The surface that this nanobody covers on TorD, a bacterial molecular chaperone, is built from helices and their adjoining loops, with acidic side chains lying beside a patch of leucines.

Target sequence: MSTFTLNAENLQALSRLFTYPETWPVTDIQRLALTAGEVTGGAAADDFNLTTLQNNYVRLFINTLPEVPCPPYGSFYLEGTLMGPSTIRLKKMYREYGFETDEIPDHIAVELEFLALLSTLSSHDLVREDYDFLLGHLRQWVPDFFKQVERSDDTGFYKEVSRYAKQVLF

Starting nanobody sequence: QVQLQESGGGLVQPGGSLRLSCAASGFTLSKKLMRWYRQAPGEEREFVAFIIPKDDITNYADSVKGRFTISRDNGKNTLYLQMNSLKPEDTAVYFCVAQFRNNLESWGQGTQVTVSS

Folding the sequences together gives this model.
């Protein structure tokens, strides 16, 4: 069987990997190692630890001067601004499923988490329509996001996460 | 504190009916994705039905479609599962589940349904 099918388990793992790492993500790192043979890449592997991972996350995805290298929000790539019309549409859809988040609705980790939730619901036509919409929405913007990660990630970790995400989503 | 308490299970003959109830506290049931799952001995938990806030859209596992009805009474903050035309294959512990996030859900303790001739 394929190791990287489009299913809830892989979507949940990707959501966690694109979330700020409060703790060392042992299970998700082990899964990446099975596919790449090495988790930390070639840069500073001996010193790669939780602090280094956290610093890398902040540098790539959170506010860094002069600008965030890889904004992880769909509206940035689709609409050229944060909190655009696609953000508002996602917020409405989340409310319709009782789905809660403390993050901006079109953050990649949130969209992946919600897609995983939708995939666990039975094949009702209206739920399937929302699943197909969200999957299509992700596929529209994440390739540009992954290109930015590949250009900007000097440790290699988020390059590997992006490769995994491409295998699951495409 | 979130709590879910199922009731209404019991022993019933094939072809009979039961109505399961799930009383919720600590959250507004009508605003959440609610599900019924069941688990037969030695089996994994099996999806039965869900209801979502989006127009109270419902869905059912193929094995129960047409026989079971999920519903809720928002005034009582209670979820229901009406089970008709029961079969021995429906024998299981039935669980009420509230979904808050993909990996954050609350489960009730379960109620036993036994369908036996």
């Amino acid at each position: 069987m394929s190791t990287f099918t489009l299913n809830a388990e892989n979507l949940q793992a990707l959501s966690r990997l694109f979330t700020y790492p409060e703790t060392w993500p042992v299970t998700d790192i082990q899964r990446l190692a099975l596919t790449a043979g090495e988790v930390t890449g070639g840069a500073a592997a001996d010193d790669f630890n939780l602090t280094t991972l956290q610093n890398n996350y902040v540098r790539l995805f959170i506010n860094t001067l002069p600008e965030v290298p890889c904004p992880p929000y769909g509206s940035f790539y689709l609409e050229g601004t944060l909190m655009g019309p696609s953000t508002i549409r996602l917020k409405k859809m989340y409310r319709e499923y009782g789905f809660e988040t403390d993050e901006i609705p079109d953050h990649i980790a949130v969209e992946l988490e919600f897609l995983a939730l939708l995939s666990t619901l039975s094949s009702h036509d209206l739920v399937r329509e929302d699943y197909d919409f969200l999957l299509g929405h992700l596929r529209q913007w994440v390739p540009d996001f992954f290109k930015q990660v590949e250009r900007s990630d000097d440790t290699g970790f988020y390059k590997e996460v992006s490769r995994y995400a491409k295998q699951v989503l495409f | 504190q979130v709590q879910l308490q199922e009731s209404g299970g019991g022993l019933v003959q094939p072809g009979g009916s039961l109505r399961l109830s799930c009383a919720a506290s600590g959250f507004t049931l009508s605003k959440k994705l609610m599900r019924w799952y069941r688990q037969a001995p030695g089996e994994e938990r099996e999806f039965v039905a869900f209801i979502i806030p989006k127009d109270d859209i419902t869905n059912y596992a193929d094995s129960v479609k047409g026989r079971f009805t999920i519903s809720r009474d928002n005034g009582k903050n209670t979820l229901y599962l009406q089970m008709n035309s029961l079969k021995p294959e429906d024998t299981a512990v039935y669980f009420c589940v509230a979904q808050f996030r993909n990996n954050l859900e609350s489960w009730g303790q379960g109620t036993q349904v036994t369908v036996s001739s």

Residues are numbered sequentially along each chain, without an antibody numbering scheme. Every structure and binding effect described here is computed rather than measured.

At the start, the nanobody's first binding loop, CDR1, meets TorD Gly98, Glu100 and Leu121. CDR2 spans TorD Glu96, Tyr97 and the region around His124, while CDR3 lies against TorD Glu100, Glu113 and Leu117. Each candidate is made from the best design so far, called the baseline.

The first candidate combines L33M in CDR1 with Q99I in CDR3, and its predicted binding ties with the baseline. Binder Met33 keeps leucine's contact with TorD Leu121 and adds Leu117, which binder Ile99 now only grazes. The shifts may offset each other, and neither mutation is kept.

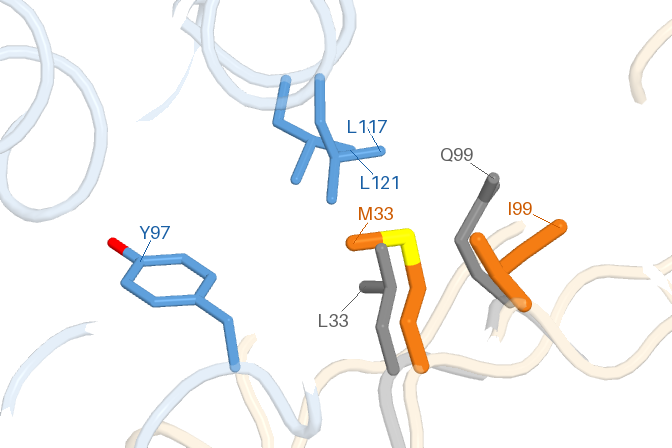
L33M and Q99I near TorD Leu117 and Leu121, with old side chains gray, new ones orange and target residues blue. In every panel, a dashed line is a polar contact in that particular model; the text counts only contacts that most of the models share.

With N102G in CDR3, the interface is predicted to bind better. Glycine gives up asparagine's packing against TorD Glu113 and Leu117 but retains the backbone hydrogen bond to Glu113, and binder Leu33 now reaches TorD Leu117. Asparagine may have been an awkward fit here. This candidate becomes the baseline.

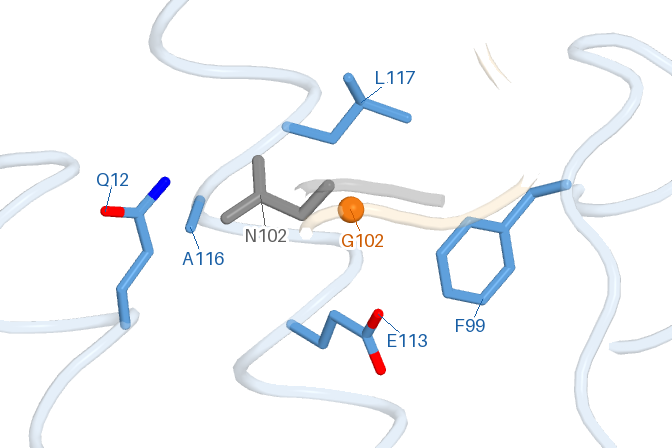
N102G beside TorD Glu113, Ala116 and Leu117.

The candidate carrying R101P in CDR3 underperforms the baseline in modelled binding. Proline rests against TorD Glu100 as arginine does, while binder Ile57 loses contact with TorD Leu126. Removing a positive charge and a backbone hydrogen-bond donor plausibly suits this acidic region poorly.

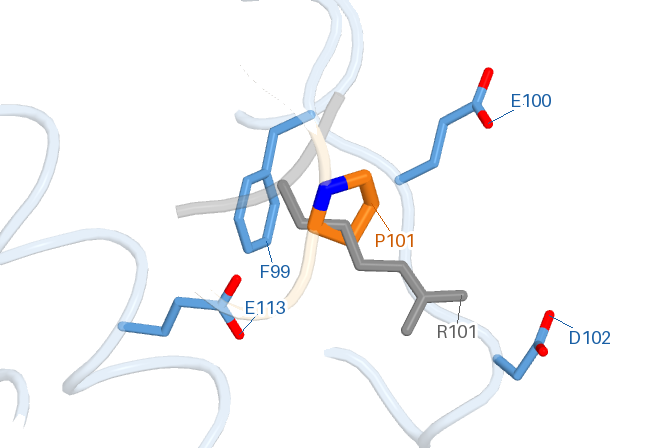
R101P near TorD Glu100, Asp102 and Glu113.

For R101Y, the predicted consequence for complex formation is a loss. Tyrosine extends the packing from TorD Glu100 to Phe99, Thr101, Val110 and Glu113. Broader contact apparently cannot replace what arginine offers among these carboxylates.

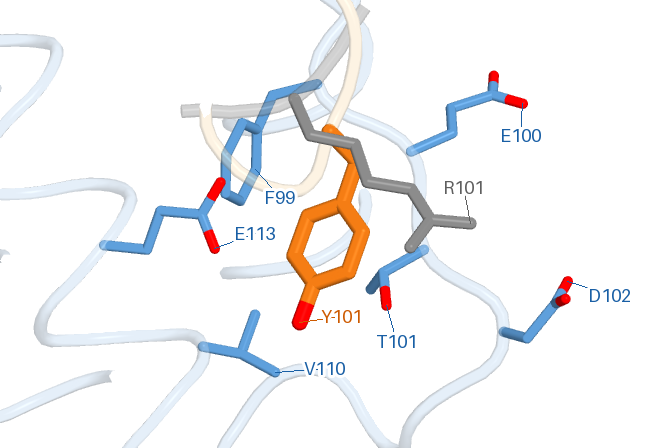
R101Y with TorD Phe99, Glu100, Thr101, Val110 and Glu113.

With P53Q in CDR2, computed binding comes out weaker than for the baseline. Proline sits against TorD Glu96 and Tyr97, whereas glutamine exchanges that packing for a backbone hydrogen bond with Glu96. Binder Lys32 also stops packing against TorD Gly98. The rigid proline ring may both fit the surface and shape the loop.

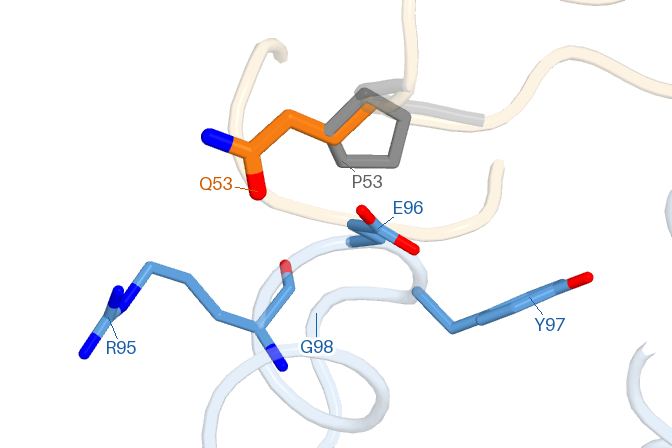
P53Q beside TorD Glu96 and Tyr97.

When K32L in CDR1 and N103Y in CDR3 are set against the baseline, the predicted advantage goes to the baseline by a wide margin. Binder Lys32 had formed a salt bridge with TorD Glu100 and a hydrogen bond to the Gly98 backbone, while the backbone of binder Asn103 bonded to TorD Glu113. Leucine cannot supply lysine's polar interactions, but no reliable arrangement of the complex emerges, and neither mutation can be blamed alone.

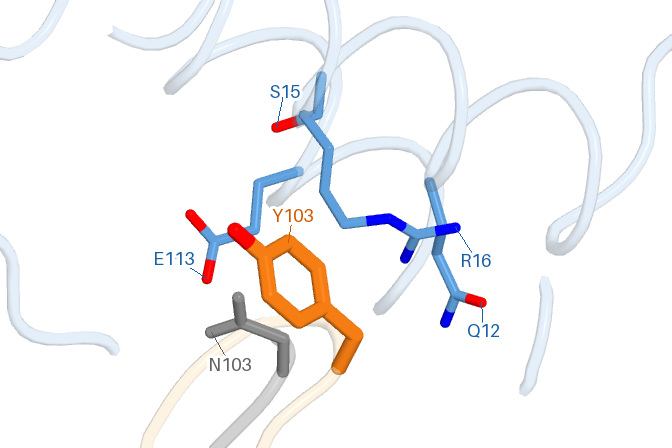
N103Y near TorD Gln12, Arg16 and Glu113.

With R35L in CDR1 and R101Y together, the interface is expected to bind worse. Binder Arg35 had hydrogen-bonded to TorD Thr120, whereas leucine merely brushes TorD Leu121. Tyrosine lies against TorD Glu100 and Thr101. Since R101Y is unfavorable alone, the effect of R35L remains uncertain.

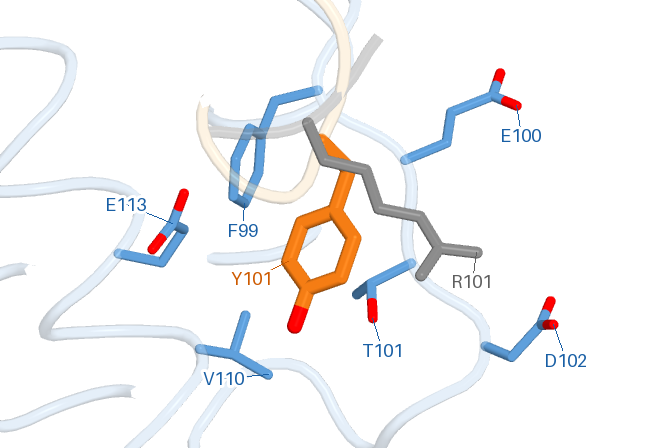
R101Y beside TorD Glu100 and Thr101.

The CDR3 pair Q99F and R101K falls short of the baseline in predicted binding. Phenylalanine preserves glutamine's contact with TorD Leu117, and lysine stays against TorD Glu100 while adding a salt bridge to Asp102. However, binder Lys32 loses its hydrogen bond and packing with TorD Gly98, which may outweigh the new charge pair.

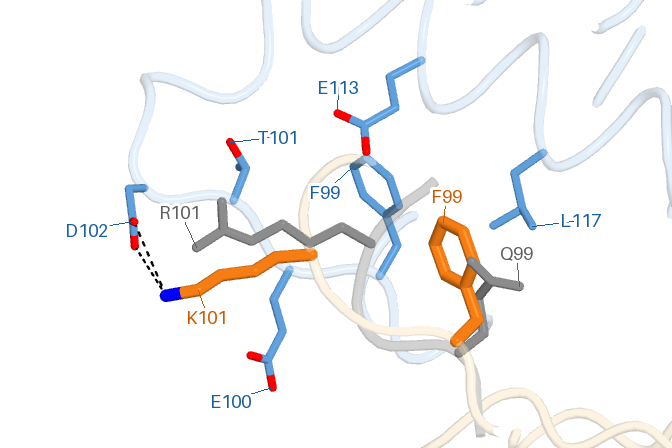
Q99F and R101K with TorD Glu100, Asp102 and Leu117.

K54R and I57T, both in CDR2, bring a predicted gain in complex formation. Binder Arg54 keeps lysine's backbone hydrogen bond and salt bridge with TorD Glu96 and picks up Leu126, though the bridge to Asp130 is absent. The smaller, polar binder Thr57 leaves TorD Leu126 but stays against His124, and binder Arg35 loses its bond to TorD Thr120. The pair may share this surface more comfortably, although their contributions cannot be separated. Both enter the baseline.

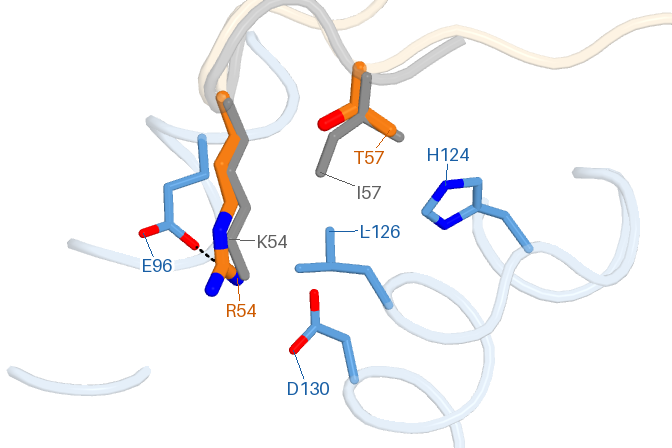
K54R and I57T with TorD Glu96, His124, Leu126 and Asp130.

With P53T and R101P, modelled binding comes out far weaker than for the baseline. Binder Thr53 trades proline's packing for hydrogen bonds to the backbone of TorD Arg95, Glu96 and Gly98. Binder Pro101 lacks the salt bridge that arginine makes to TorD Glu113 in this baseline, and binder Lys32 loses its bond to TorD Gly98. The added hydrogen bonds appear to be poor compensation.

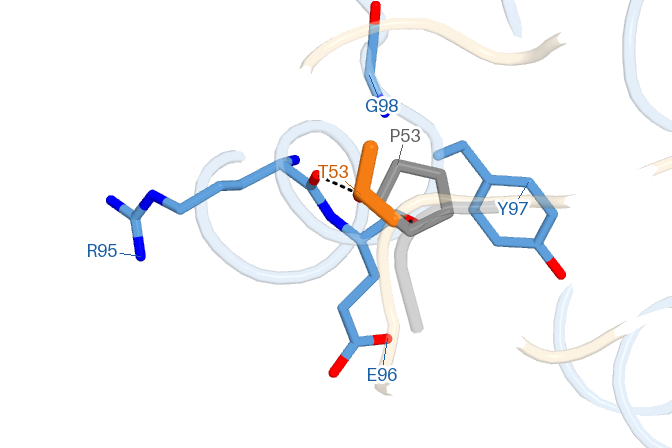
P53T beside TorD Arg95, Glu96, Tyr97 and Gly98.

Comparing the CDR2 pair I52L and P53Y with the baseline gives the baseline a large predicted advantage. Binder Ile52 and Pro53 had both rested on TorD Tyr97, and the candidate cannot be placed with confidence. A bulky tyrosine and a differently branched neighbor may disrupt that fit.

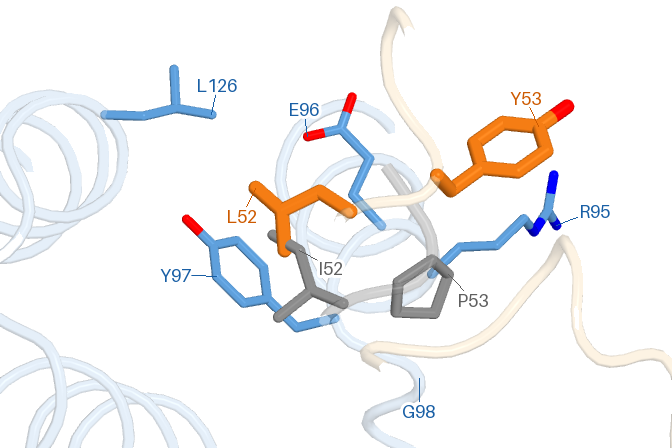
I52L and P53Y near TorD Glu96 and Tyr97.

With K31L in CDR1 and G102H in CDR3, the interface is predicted to bind better. Binder His102 retains the backbone hydrogen bond to TorD Glu113 and settles against Gln12, Glu113, Ala116 and Leu117, a mixed surface suited to a polar ring. Binder Leu31, like the lysine before it, only skims TorD Gly98, while the backbone of binder Thr58 gains a bond to TorD His124. The contacts point toward histidine without isolating its effect, and both mutations are carried forward.

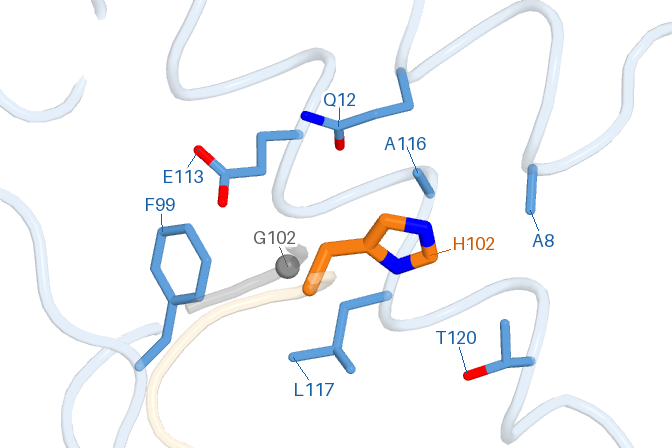
G102H with TorD Gln12, Glu113, Ala116 and Leu117.

The candidate with L33P in CDR1 and N59I in CDR2 greatly underperforms the baseline in computed binding. Binder Leu33 had covered TorD Leu121, and binder Asn59 had touched TorD His124. Proline might distort the backbone, but there is no dependable model of this complex to show the cause.

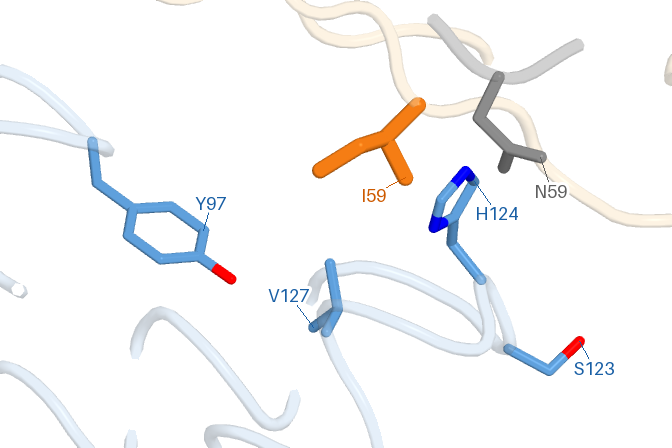
N59I near TorD Ser123, His124 and Val127.

For R101T, the predicted consequence is a large loss in binding. In this baseline, binder Arg101 hydrogen-bonds to the backbone of TorD Glu100 and forms a salt bridge with Glu113. Threonine hardly reaches either, and binder Phe100 also loses its packing against TorD Glu100. This single mutation suggests that arginine's length and charge matter.

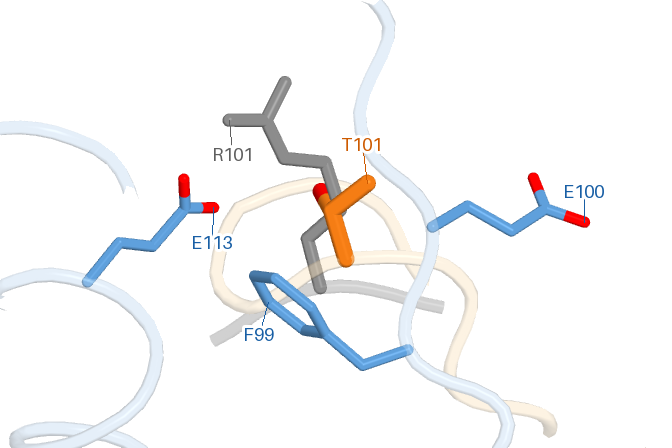
R101T beside TorD Phe99, Glu100 and Glu113.

With L31Q in CDR1 and R54E in CDR2, predicted binding comes out much weaker than for the baseline. Binder Arg54 had paired with TorD Glu96 and Asp130, which would probably repel glutamate. The nanobody adopts a different pose, with its Glu54 against TorD His124 and its Gln31 grazing that same residue. Charge reversal is the likelier cause, though it is not tested alone.

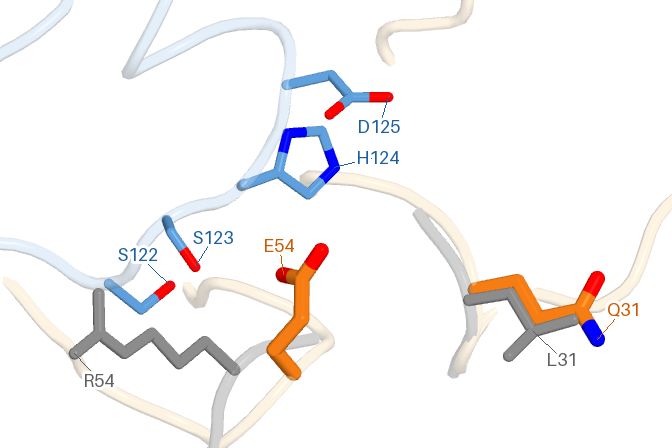
L31Q and R54E near TorD His124 and Asp125, with the old binder laid onto the new pose.

Set against the baseline, T58N and N59T in CDR2 produce a tie in predicted binding. Binder Asn58 lacks threonine's backbone bond to TorD His124, while binder Thr59 maintains the packing there. Binder Leu33 also loses contact with TorD Leu121. The contacts do not explain why these losses cost so little, and the baseline stands.

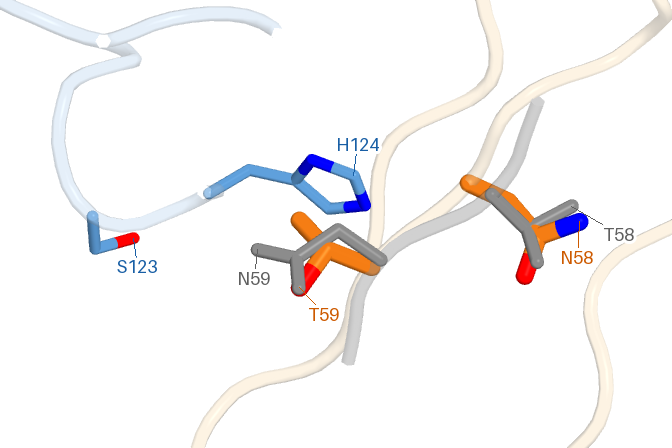
T58N and N59T beside TorD Ser123 and His124.

With L33G in CDR1 and T58V in CDR2, the interface is expected to bind far worse. No trustworthy pose is found. Glycine removes the side chain that covered TorD Leu121 and may loosen the backbone, while valine replaces the threonine whose backbone bonded to TorD His124. Either mutation could contribute.

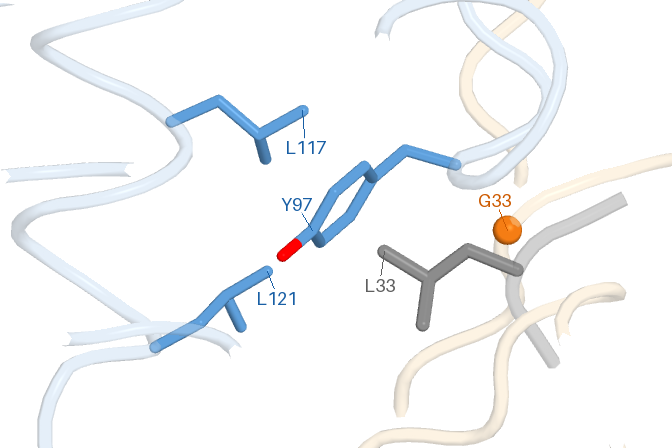
L33G near TorD Tyr97, Leu117 and Leu121.

The best design overall carries K31L, K54R, I57T and N102H, the last reached by way of glycine. It is predicted to bind far better than the starting nanobody, and its interface is modelled with confidence.

Final sequence: QVQLQESGGGLVQPGGSLRLSCAASGFTLSLKLMRWYRQAPGEEREFVAFIIPRDDTTNYADSVKGRFTISRDNGKNTLYLQMNSLKPEDTAVYFCVAQFRHNLESWGQGTQVTVSS

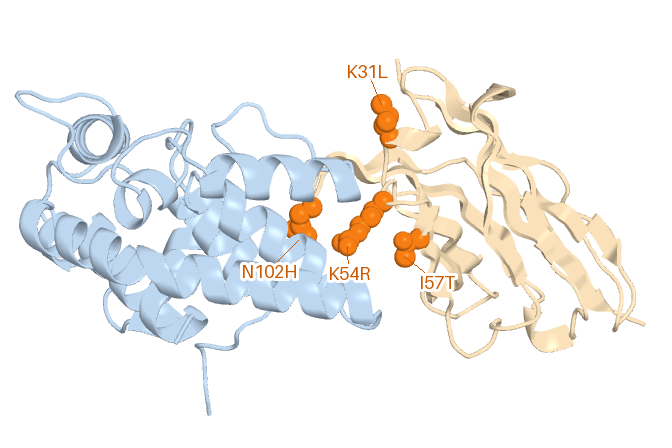
The final complex, with TorD pale blue, the nanobody pale orange and side chains that differ from the start as orange spheres.

The predictions favor a binder that meets TorD's acidic residues with long, positive side chains: Lys32 for TorD Glu100, Arg54 for TorD Glu96 and Asp130, and Arg101 for TorD Glu113. They also favor close nonpolar packing, with binder Leu33 and Phe50 on TorD Leu121, and binder Ile52 and Pro53 on TorD Tyr97. At binder position 102, the backbone bond to TorD Glu113 persists with every residue tried, and histidine adds packing around it. That histidine, like the small, polar Thr57, is favored as part of a pair of mutations.

The changes to avoid are replacing binder Arg101 or Pro53 and, on the evidence of paired mutations, removing the charge at 32, reversing it at 54, or placing glycine or proline at 33. Extra contacts do not reliably improve predicted binding when they come at the expense of these charge pairs and close fits.